Round by round: an antibody against a CHAD domain-containing protein

The target is a CHAD domain-containing protein from Herbaspirillum: MERRRALLDSLVALKGAHEQATVVLSGIMIDAVRASKGSGAVPQVKAMRAYRKAIKTLKIQCLQVEMVLAELDKPGLPE

The starting antibody, heavy and light variable domains: VH: EVQLVESGGGLVQPGGSLRLSCEASEIPSTDSLDNWVRQAPGKGLEWVSIILAAGYTSYADSVKGRFTISRDNSKNTMYLQMNSLRAEDTAVYYCARALIQIPFPFWGQGTLVTVSS VL: QSVLTQPPSVSAAPGQKVTISCSGSSSKLRYLEFSWYQQLPGTAPKLLIYDNDKRPSGIPDRFSGSKSGTSATLGITGLQTGDEADYYCGTFDDDTIKSVFGGGTKLTVL

Predicted structure:
């Protein structure tokens, strides 16, 4: 029961990280579309760095879900 | 404000073992990365080990195979089991809680481990 | 390589400015964020800068950070005697799930 709650919590965290990464990318896309129409500056490198950081969180939360799933299926085994 | 308090340091002979504890004032979140960082006398900071909220662990090469990080969520306590201790493991050991996006905003005050004959 | 190199020491008079460098040879550092820590004598380290240039709440704006390529710089202006401390840079590698610190820089305020 506690392990199954851990799975739900880890999936919520993963979904949140995915949503945050999507928000950041959407902002970059909006800026790029405006620039292509002559209505603004091109996206800055800083904006892509922010997206990379959001991806970092997503990667770590994905690893955490993988760990929780492994615990639910089998006893802790050596790697 | 997260508060971290280490305990369990002391004098131990080479080849011996010690278990350090770090009691936290707050339960780790899914963003929490709990760490041990050590500092040998007169030397710099050296990262030792990390445990993620879901239990994933990683170690510095210098301690891999000898040290084991673990956590007991019912006690809000992280542990470092140190086996096959060597003189070069002599250091103040800090526990530190990082967040995924903000490294090491929270530090304990350290516990001294001395490995000497 | 994962080694972060800092000068062993720097010094300046009260009121002046110093910079402390942190560099490594690994190309991976271009994509990692640098942090900086102050360690006053006899105390635990304290976070000064994260994300290369951001200050946590409570850190005065005379502390600043920047990054260029695989190198980072901590800037301190308006030096005070209370700034005498050891300063460390650090990074977190999200591929290996490991952290690394620089060797540290002792700041002396003369």
């Amino acid at each position: 029961m506690e392990r199954r709650r851990a799975l739900l919590d880890s999936l919520v965290a993963l979904k949140g990280a995915h949503e945050q990464a999507t928000v950041v990318l959407s902002g970059i896309m909006i800026d790029a579309v405006r620039a292509s129409k002559g209505s603004g500056a091109v996206p800055q490198v800083k904006a892509m760095r922010a997206y990379r950081k959001a991806i970092k969180t997503l990667k770590i939360q994905c690893l955490q879900v993988e760990m929780v799933l492994a615990e639910l299926d089998k006893p802790g085994l050596p790697e | 404000e997260v508060q971290l308090v280490e305990s369990g340091g002391g004098l131990v002979q080479p080849g011996g073992s010690l278990r350090l504890s770090c009691e936290a004032s707050e339960i780790p979140s899914t963003d929490s990365l709990d760490n041990w960082v050590r500092q040998a006398p007169g030397k710099g900071l050296e990262w030792v080990s990390i445990i993620l909220a879901a239990g994933y662990t990683s170690y510095a090469d210098s301690v891999k195979g000898r040290f084991t990080i673990s956590r007991d969520n019912s006690k809000n306590t992280m542990y470092l089991q140190m086996n096959s201790l060597r003189a070069e493991d002599t250091a103040v050991y800090y526990c530190a809680r990082a967040l995924i996006q903000i490294p090491f905003p929270f530090w304990g005050q350290g516990t001294l481990v001395t490995v000497s004959s | 390589q994962s080694v972060l190199t800092q000068p062993p020491s720097v010094s300046a008079a009260p009121g002046q400015k110093v910079t402390i460098s942190c560099s490594g040879s690994s190309s991976k550092l271009r994509y990692l964020e640098f942090s900086w820590y102050q360690q006053l004598p006899g105390t635990a380290p304290k976070l000064l800068i994260y994300d290369n240039d951001k200050r946590p709440s409570g850190i005065p704006d005379r502390f600043s950070g920047s990054k260029s390529g695989t190198s980072a710089t901590l800037g301190i202006t308006g030096l005070q005697t209370g700034d005498e401390a050891d300063y460390y840079c650090g990074t977190f590698d999200d591929d290996t799930i490991k952290s690394v610190f620089g060797g540290g820089t002792k700041l002396t305020v003369l």

Structures and binding outcomes alike are computed from modeled complexes of target and binder, not measured, and residues are numbered sequentially along each chain shown.

Round 1. With heavy L52R/heavy G55T/light Y31T introduced, the predicted affinity of the binder for the target fell sharply, so the parent was kept. In the parent, heavy Leu52, in the second heavy-chain binding loop (CDR-H2), packed against target Gln64, while heavy Gly55 just brushed target Met67. Light Tyr31, in CDR-L1, hydrogen-bonded to target Arg52 through its backbone. The model gave no trustworthy placement for the variant, so its new contacts can't be read. One possible cost is swapping a greasy leucine for a charged arginine, but the three mutations can't be separated.

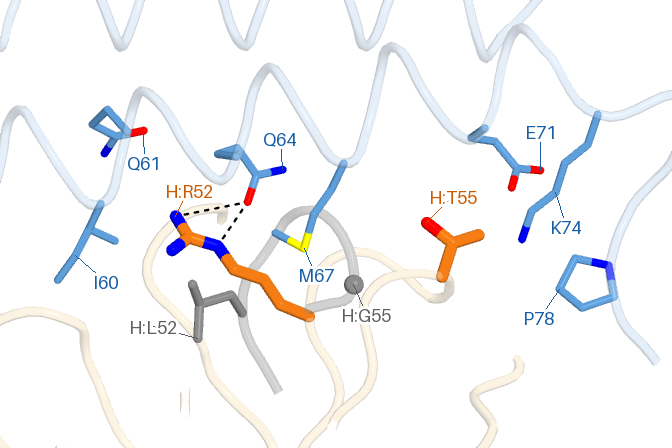
Heavy L52R and G55T near target Gln64 and Met67, with the old side chains in gray, the new ones in orange and the target's residues in blue. The close-ups each come from a single predicted structure, whose polar contacts are dashed; some don't hold up in repeat predictions, and the text doesn't count them.

Round 2. After heavy T30V/heavy L52F/light Y31T, the binder was predicted to bind far more loosely, and the parent stayed. Heavy Thr30, in CDR-H1, had packed on target Ala13 and made backbone hydrogen bonds to target Gln61 and Gln64. Heavy Leu52 had rested on Gln64, and light Tyr31 had its backbone bond to Arg52. The variant's pose was again too uncertain to show what replaced them. Phenylalanine is as greasy as leucine but bulkier, so size may have mattered at heavy 52.

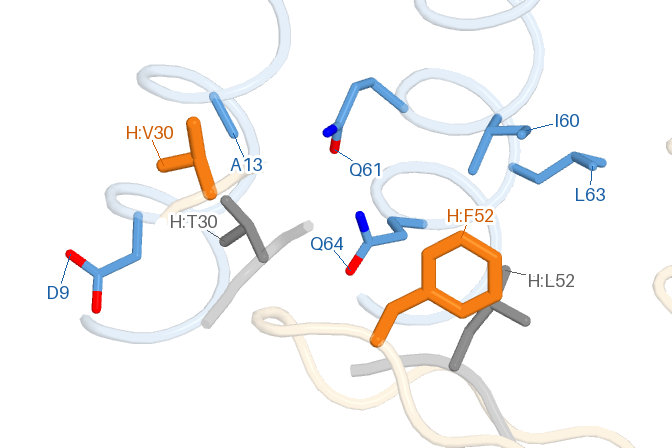
Heavy T30V and L52F beside target Ala13, Gln61 and Gln64.

Round 3. Change: heavy Y56V/heavy Q101E/light F92E. Effect on the binder's predicted hold on the target: much looser, with the parent unchanged. Heavy Tyr56, in CDR-H2, had covered target Leu63 and Met67. Heavy Gln101, in CDR-H3, had used its side chain to hydrogen-bond to the backbone of target Lys53 and to Thr57, and had also packed on Lys53. Light Phe92, in CDR-L3, had sat against target Ile60. No reliable pose emerged for the variant. Losing the aromatic ring at heavy 56 probably hurt, though either new glutamate could share the blame.

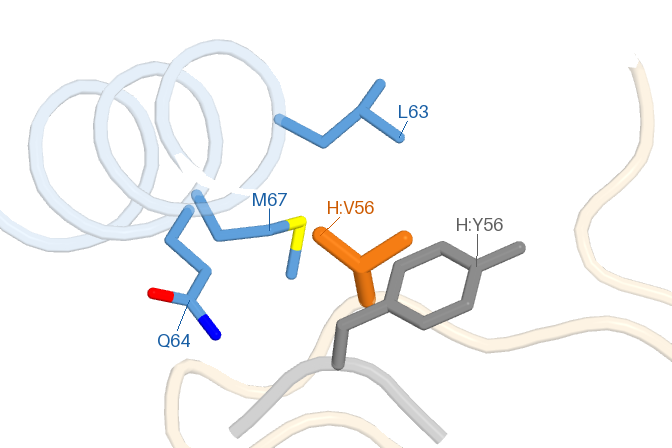
Heavy Y56V facing target Leu63 and Met67.

Round 4. Binder with heavy S29T/heavy A54M: a stronger predicted hit than the parent, and so the new parent. Heavy residue 29, in CDR-H1, had no steady contact with the target as either serine or threonine. Heavy residue 54, in CDR-H2, kept its backbone hydrogen bond to target Gln64 and its packing there, and the methionine also reached target Ser10 and Val68. The longer, greasy side chain likely helped by covering more of the target, although the two mutations were not tested apart.

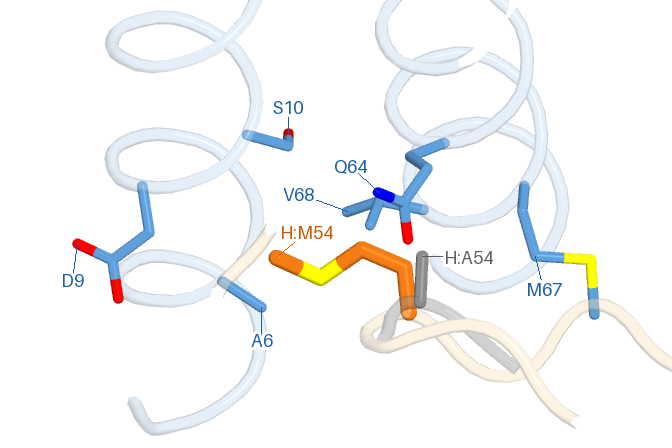
Heavy A54M alongside target Ser10, Gln64 and Val68.

Round 5. With heavy D31R/heavy L52I/heavy G55S introduced, the predicted affinity of the binder for the target dropped a long way, and the parent was retained. Heavy Asp31, in CDR-H1, had hydrogen-bonded to target Gln61. Heavy Leu52 had packed on Gln64, and heavy Gly55 had made only passing contact with Met67. The variant could not be placed with confidence. Arginine reverses the charge at heavy 31, which may have disturbed the contact with Gln61, but the contacts cannot say which of the three mutations mattered most.

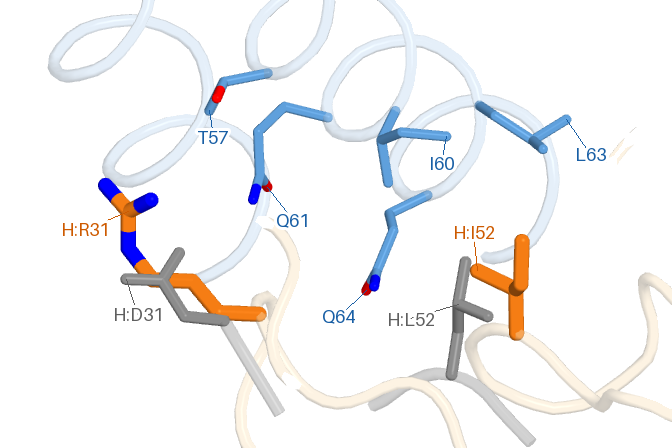
Heavy D31R and L52I near target Gln61 and Gln64.

Round 6. After light D94G/light I97V, the binder was predicted to bind more loosely, a plain loss but not a collapse, and the parent stayed. Both residues are in CDR-L3. Light Asp94 had packed on target Lys56 and Lys59 and formed a salt bridge with Lys59; Gly94 was left grazing Ile60. Light Ile97 had packed on target Leu63, where the smaller valine made only slight contact with Leu63 and Ile60. The hydrogen bond from heavy Asp31 to Gln61 also vanished. Glycine has no charge to offer a lysine, which is a likely part of the loss.

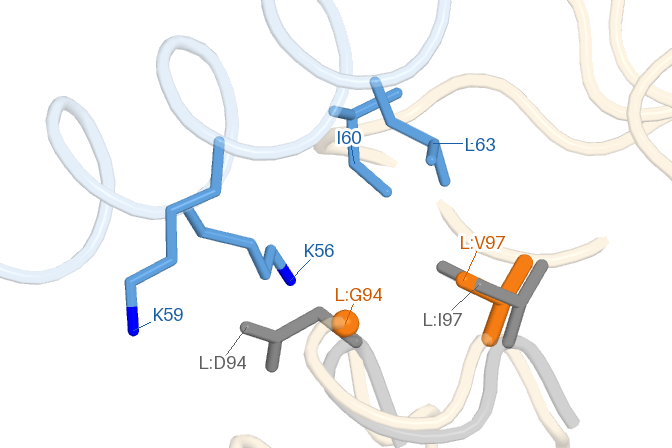
Light D94G and I97V by target Lys56, Lys59, Ile60 and Leu63.

Round 7. Change: heavy M54A/heavy Q101N/light E33D. Effect on the binder's predicted hold on the target: much looser, so the parent was kept. Heavy Ala54 held on to Gln64 but gave up Ser10 and Val68. Heavy Asn101 kept its hydrogen bond to Thr57 and lost the one to the backbone of Lys53. Light Asp33, in CDR-L1, kept a salt bridge with target Arg52 but lost the one with Lys56 and the packing on Lys53. Heavy Asp31 and light Phe92 also lost their contacts with Gln61 and Ile60. All three new side chains are shorter, which probably explains some of the lost reach.

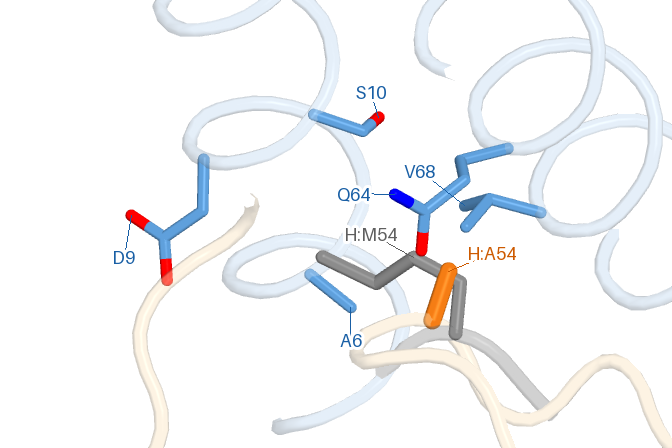
Heavy M54A next to target Ser10, Gln64 and Val68.

Round 8. Binder with heavy M54A/heavy P103G: a far weaker predicted hit than the parent, which therefore remained. Alanine at heavy 54 again kept Gln64 and gave up the packing on Ser10 and Val68. Heavy residue 103, in CDR-H3, had no steady target contact before or after. The smaller greasy surface at 54 is a plausible cause, but an effect of the glycine on the loop itself can't be ruled out.

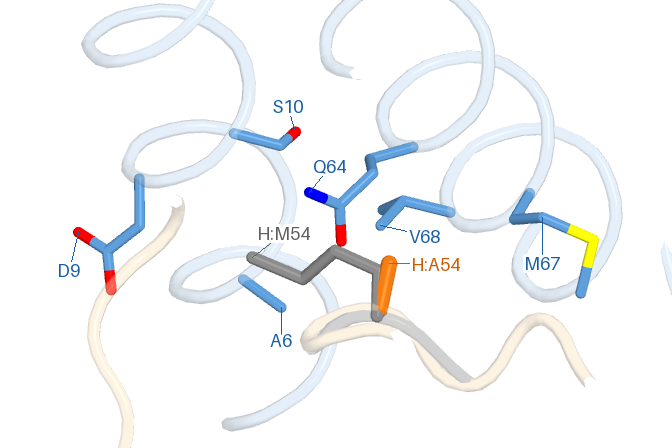
Heavy M54A with target Ser10, Gln64 and Val68 drawn.

Round 9. With heavy T30D/heavy L52I/light D51N introduced, the predicted affinity of the binder for the target fell steeply, leaving the parent in place. Heavy Thr30 had touched Ala13 and bonded through its backbone to Gln61 and Gln64, while heavy Leu52 had packed on Gln64. Light Asp51, in CDR-L2, had packed on target Lys53 and formed a salt bridge with it. The variant's own contacts were too poorly resolved to use. Asparagine is neutral and cannot keep that salt bridge, which may be one cost among several.

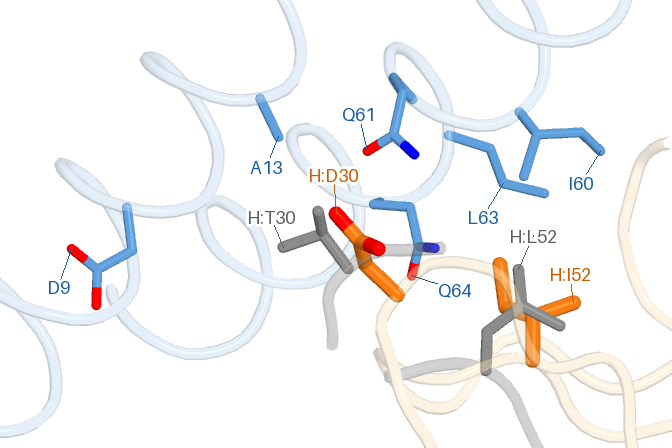
Heavy T30D and L52I around target Ala13, Gln61 and Gln64.

Round 10. After heavy Y56Q/light F92L, the binder was predicted to bind much more loosely, and the parent held its place. Heavy Tyr56 had packed on target Leu63, and light Phe92 on target Ile60. What the new residues did is unclear, because the model never settled on a dependable arrangement. Both mutations removed an aromatic ring from a greasy part of the target, a likely source of the loss, though the share of each is unknown.

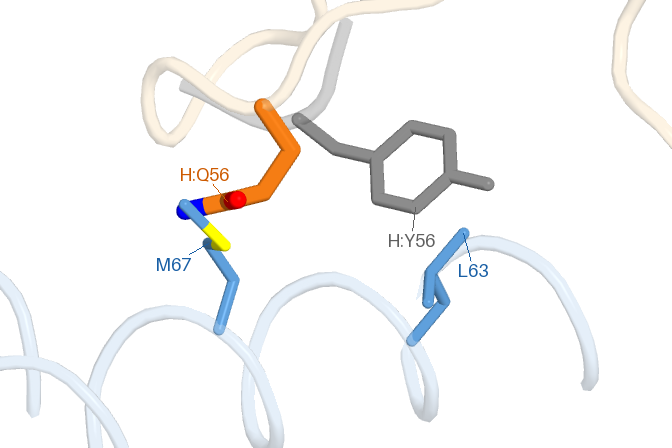
Heavy Y56Q, laid onto the earlier design's pose, with target Leu63 and Met67.

Round 11. Change: heavy A53L/light D51W/light K54E. Effect on the binder's predicted hold on the target: tighter, making this the new parent. Heavy Leu53, in CDR-H2, kept the backbone hydrogen bond to Gln64 that alanine had made. Light Trp51 gave up the salt bridge with Lys53 but packed across target Arg49, Arg52, Lys53 and Lys56, and its backbone hydrogen-bonded to Arg49. Light Lys54 had sat close to Lys53, like charge against like; Glu54 instead formed salt bridges with Arg49 and Lys53. Light Asp53 also gained one with Arg49. In exchange, heavy Asp31 lost Gln61, light Glu33 its packing on Lys53, and light Phe92 its packing on Ile60. Replacing a positive charge with a negative one beside basic residues probably helped, but the trio was tested only together.

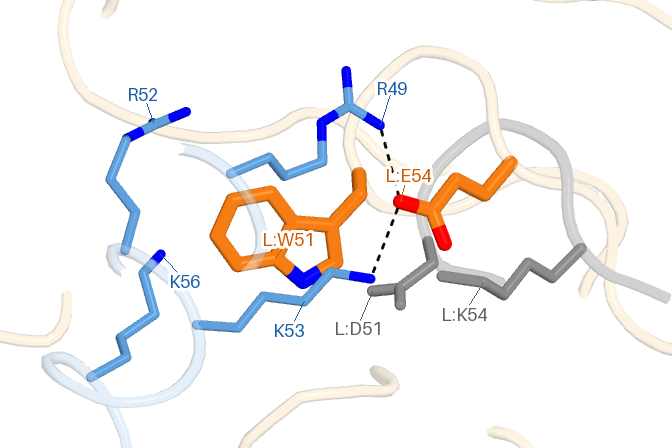
Light D51W and K54E among target Arg49, Arg52, Lys53 and Lys56.

Round 12. Binder with heavy M54A/heavy Q101N/light E33D: a predicted hit comparable to the parent, which was kept. This was the trio from round 7, now on a different parent. Heavy Ala54 kept Gln64 but lost packing on Asp9, Ser10 and Val68. This time heavy Asn101 retained every contact of the glutamine: the bonds to the Lys53 backbone and Thr57, and the packing on Lys53. Light Asp33 kept its salt bridge with Arg52, and heavy Ile100 gained a backbone hydrogen bond to Lys56. Those preserved contacts may be why the trio cost so little here.

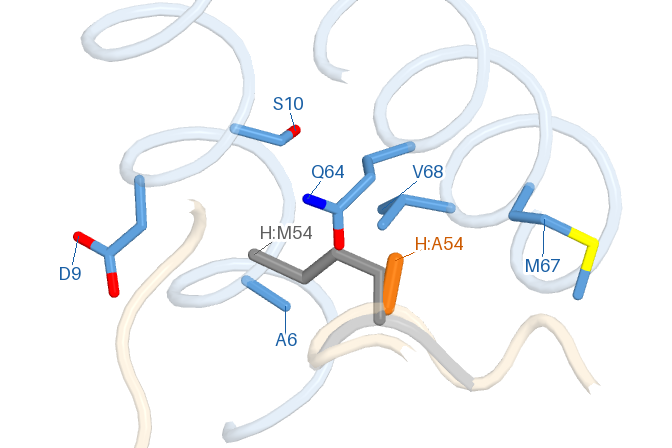
Heavy M54A near target Asp9, Ser10, Gln64 and Val68.

Round 13. With heavy T30L/heavy I100H/light D94E introduced, the predicted affinity of the binder for the target fell by a large margin, and the parent remained. Heavy Thr30 had its usual contacts with Ala13, Gln61 and Gln64. Heavy Ile100, in CDR-H3, had packed on Lys56, Thr57 and Ile60, and light Asp94 had packed on Lys56 and Lys59 with a salt bridge to Lys59. The replacements had no clear modeled position. Histidine is more polar than isoleucine, so it may suit Ile60 less well, but the other two mutations are equally open to suspicion.

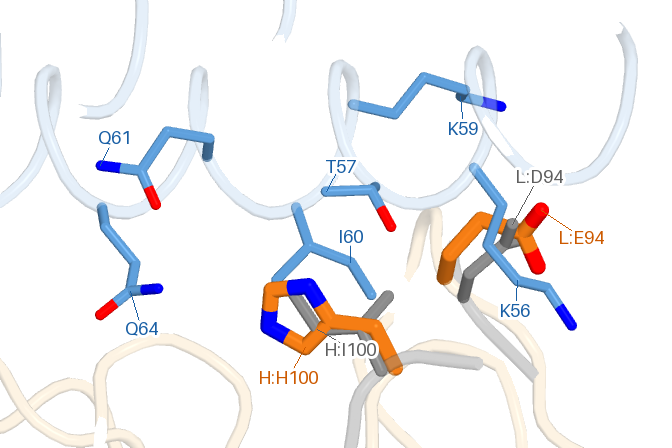
Heavy I100H and light D94E close to target Lys56, Thr57, Lys59 and Ile60.

Round 14. After heavy M54N/heavy Y56R/light E33D, the binder was predicted to bind far more loosely, so the parent carried on. Heavy Met54 had packed on Asp9, Ser10, Gln64 and Val68, heavy Tyr56 on Leu63, and light Glu33 had paired with Arg52. The variant's interface could not be modeled with confidence. Two greasy contacts had been handed to polar or charged side chains, which probably fit poorly beside Leu63 and Val68.

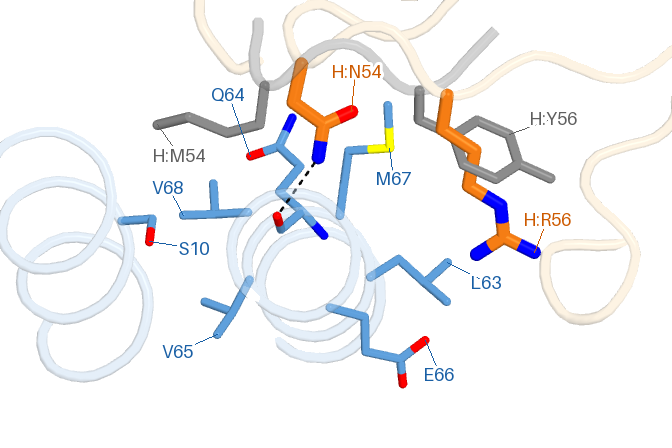
Heavy M54N and Y56R facing target Ser10, Leu63, Gln64 and Val68.

Round 15. Change: heavy L53Y/heavy Y56Q/light D53N. Effect on the binder's predicted hold on the target: much looser, and the parent stayed. The modeled contacts looked surprisingly healthy. Heavy Tyr53 kept the backbone bond to Gln64, heavy Gln56 touched both Leu63 and Met67, and light Asp94 gained a salt bridge with Lys56. Light Asn53, in CDR-L2, traded the salt bridge with Arg49 for a hydrogen bond. Losing that negative charge may have contributed, but the contacts do not account for so large a drop.

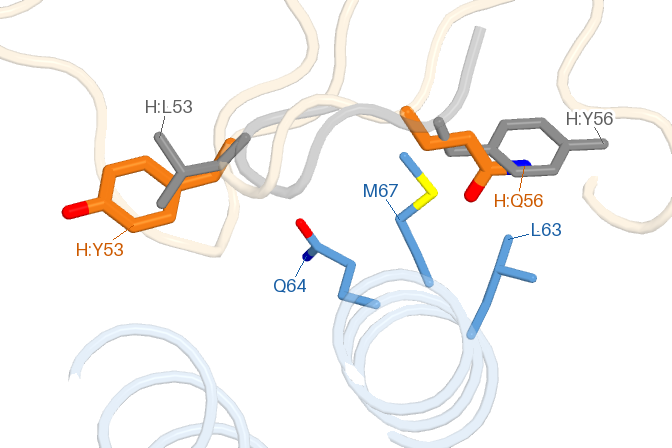
Heavy L53Y and Y56Q beside target Leu63, Gln64 and Met67.

Round 16. Binder with heavy Q101N/light Y31R/light P56F: a stronger predicted hit than the parent, and so the new parent. Heavy Asn101 kept the side-chain hydrogen bonds to the Lys53 backbone and to Thr57, along with the packing on Lys53. Light residues 31, in CDR-L1, and 56, near CDR-L2, had no steady target contact before or after. The listed contacts therefore don't explain the gain, and none of the three mutations can be singled out for it.

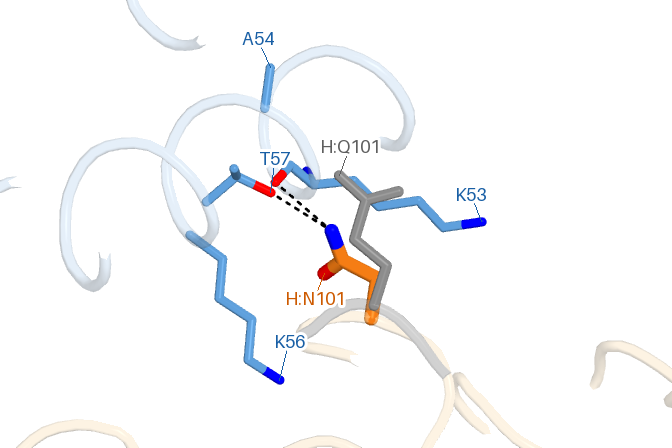
Heavy Q101N at target Lys53 and Thr57.

Round 17. With heavy L52I/heavy Y56L/light E54D introduced, the predicted affinity of the binder for the target fell heavily, and the parent was kept. Heavy Ile52 still packed on Gln64, and light Asp54 still formed salt bridges with Arg49 and Lys53. Heavy Leu56 touched Met67 but no longer Leu63. Elsewhere, heavy Leu53 lost its backbone bond to Gln64, and light Asp94 its packing on Lys56. Leucine is greasy but lacks tyrosine's ring, which may be part of the loss.

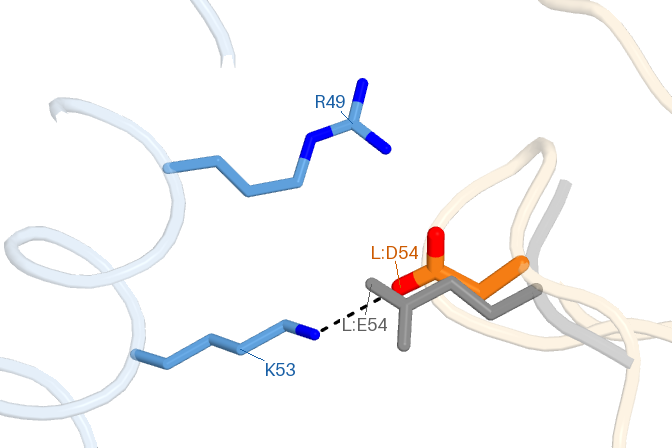
Light E54D with target Arg49 and Lys53.

The overall best is the round 16 design, predicted to bind far better than the starting antibody. It carries heavy S29T/A53L/A54M/Q101N and light Y31R/D51W/K54E/P56F: VH: EVQLVESGGGLVQPGGSLRLSCEASEIPTTDSLDNWVRQAPGKGLEWVSIILLMGYTSYADSVKGRFTISRDNSKNTMYLQMNSLRAEDTAVYYCARALINIPFPFWGQGTLVTVSS VL: QSVLTQPPSVSAAPGQKVTISCSGSSSKLRRLEFSWYQQLPGTAPKLLIYWNDERFSGIPDRFSGSKSGTSATLGITGLQTGDEADYYCGTFDDDTIKSVFGGGTKLTVL

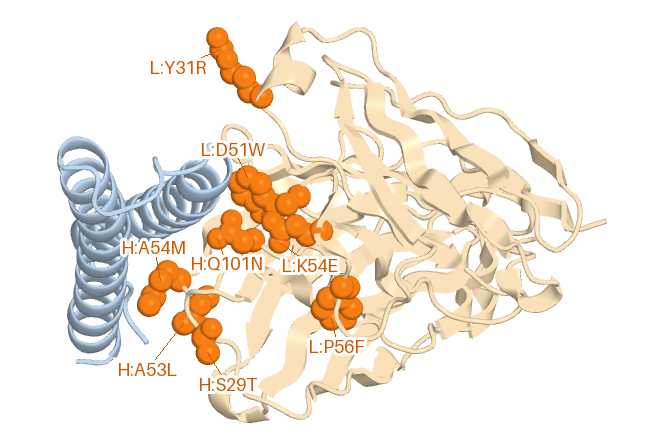
The whole final complex, with the target in pale blue, the binder in pale orange and the side chains that differ from the start as orange spheres.

What this target wants from a binder, as far as these predictions go, is two kinds of contact on one helical surface. The heavy chain covers the greasier side, around target Ala13, Ile60, Leu63, Met67 and Val68, with Gln61 and Gln64 among them. There the predictions favor tyrosine at heavy 56: valine, glutamine, arginine and leucine all appeared in much weaker variants, though always with other mutations. Leucine at heavy 52 is the safest choice on the same evidence, since arginine, phenylalanine and isoleucine all came with large losses. Threonine at heavy 30 and isoleucine at heavy 100 also look best left alone. Methionine at heavy 54 adds coverage, but alanine was tolerated in one later combination, so its value seems to depend on the rest of the design. Asparagine serves at least as well as glutamine at heavy 101 in the later designs, by keeping the bonds to Lys53 and Thr57.

The light chain faces the basic side: target Arg49, Arg52, Lys53, Lys56 and Lys59. Here the predictions favor acids at light 33, 53, 54, 94 and 95, with a broad aromatic, tryptophan, at light 51. Length may matter too: glutamate is the better-supported choice at 54 and aspartate at 94, although each swap was tested only in company. What to avoid is a positive charge pressed against those lysines and arginines, the loss of an acid that pairs with them, and polar replacements on the greasy side. Contacts alone are an imperfect guide, since some variants kept most of theirs and were still predicted to bind far more weakly.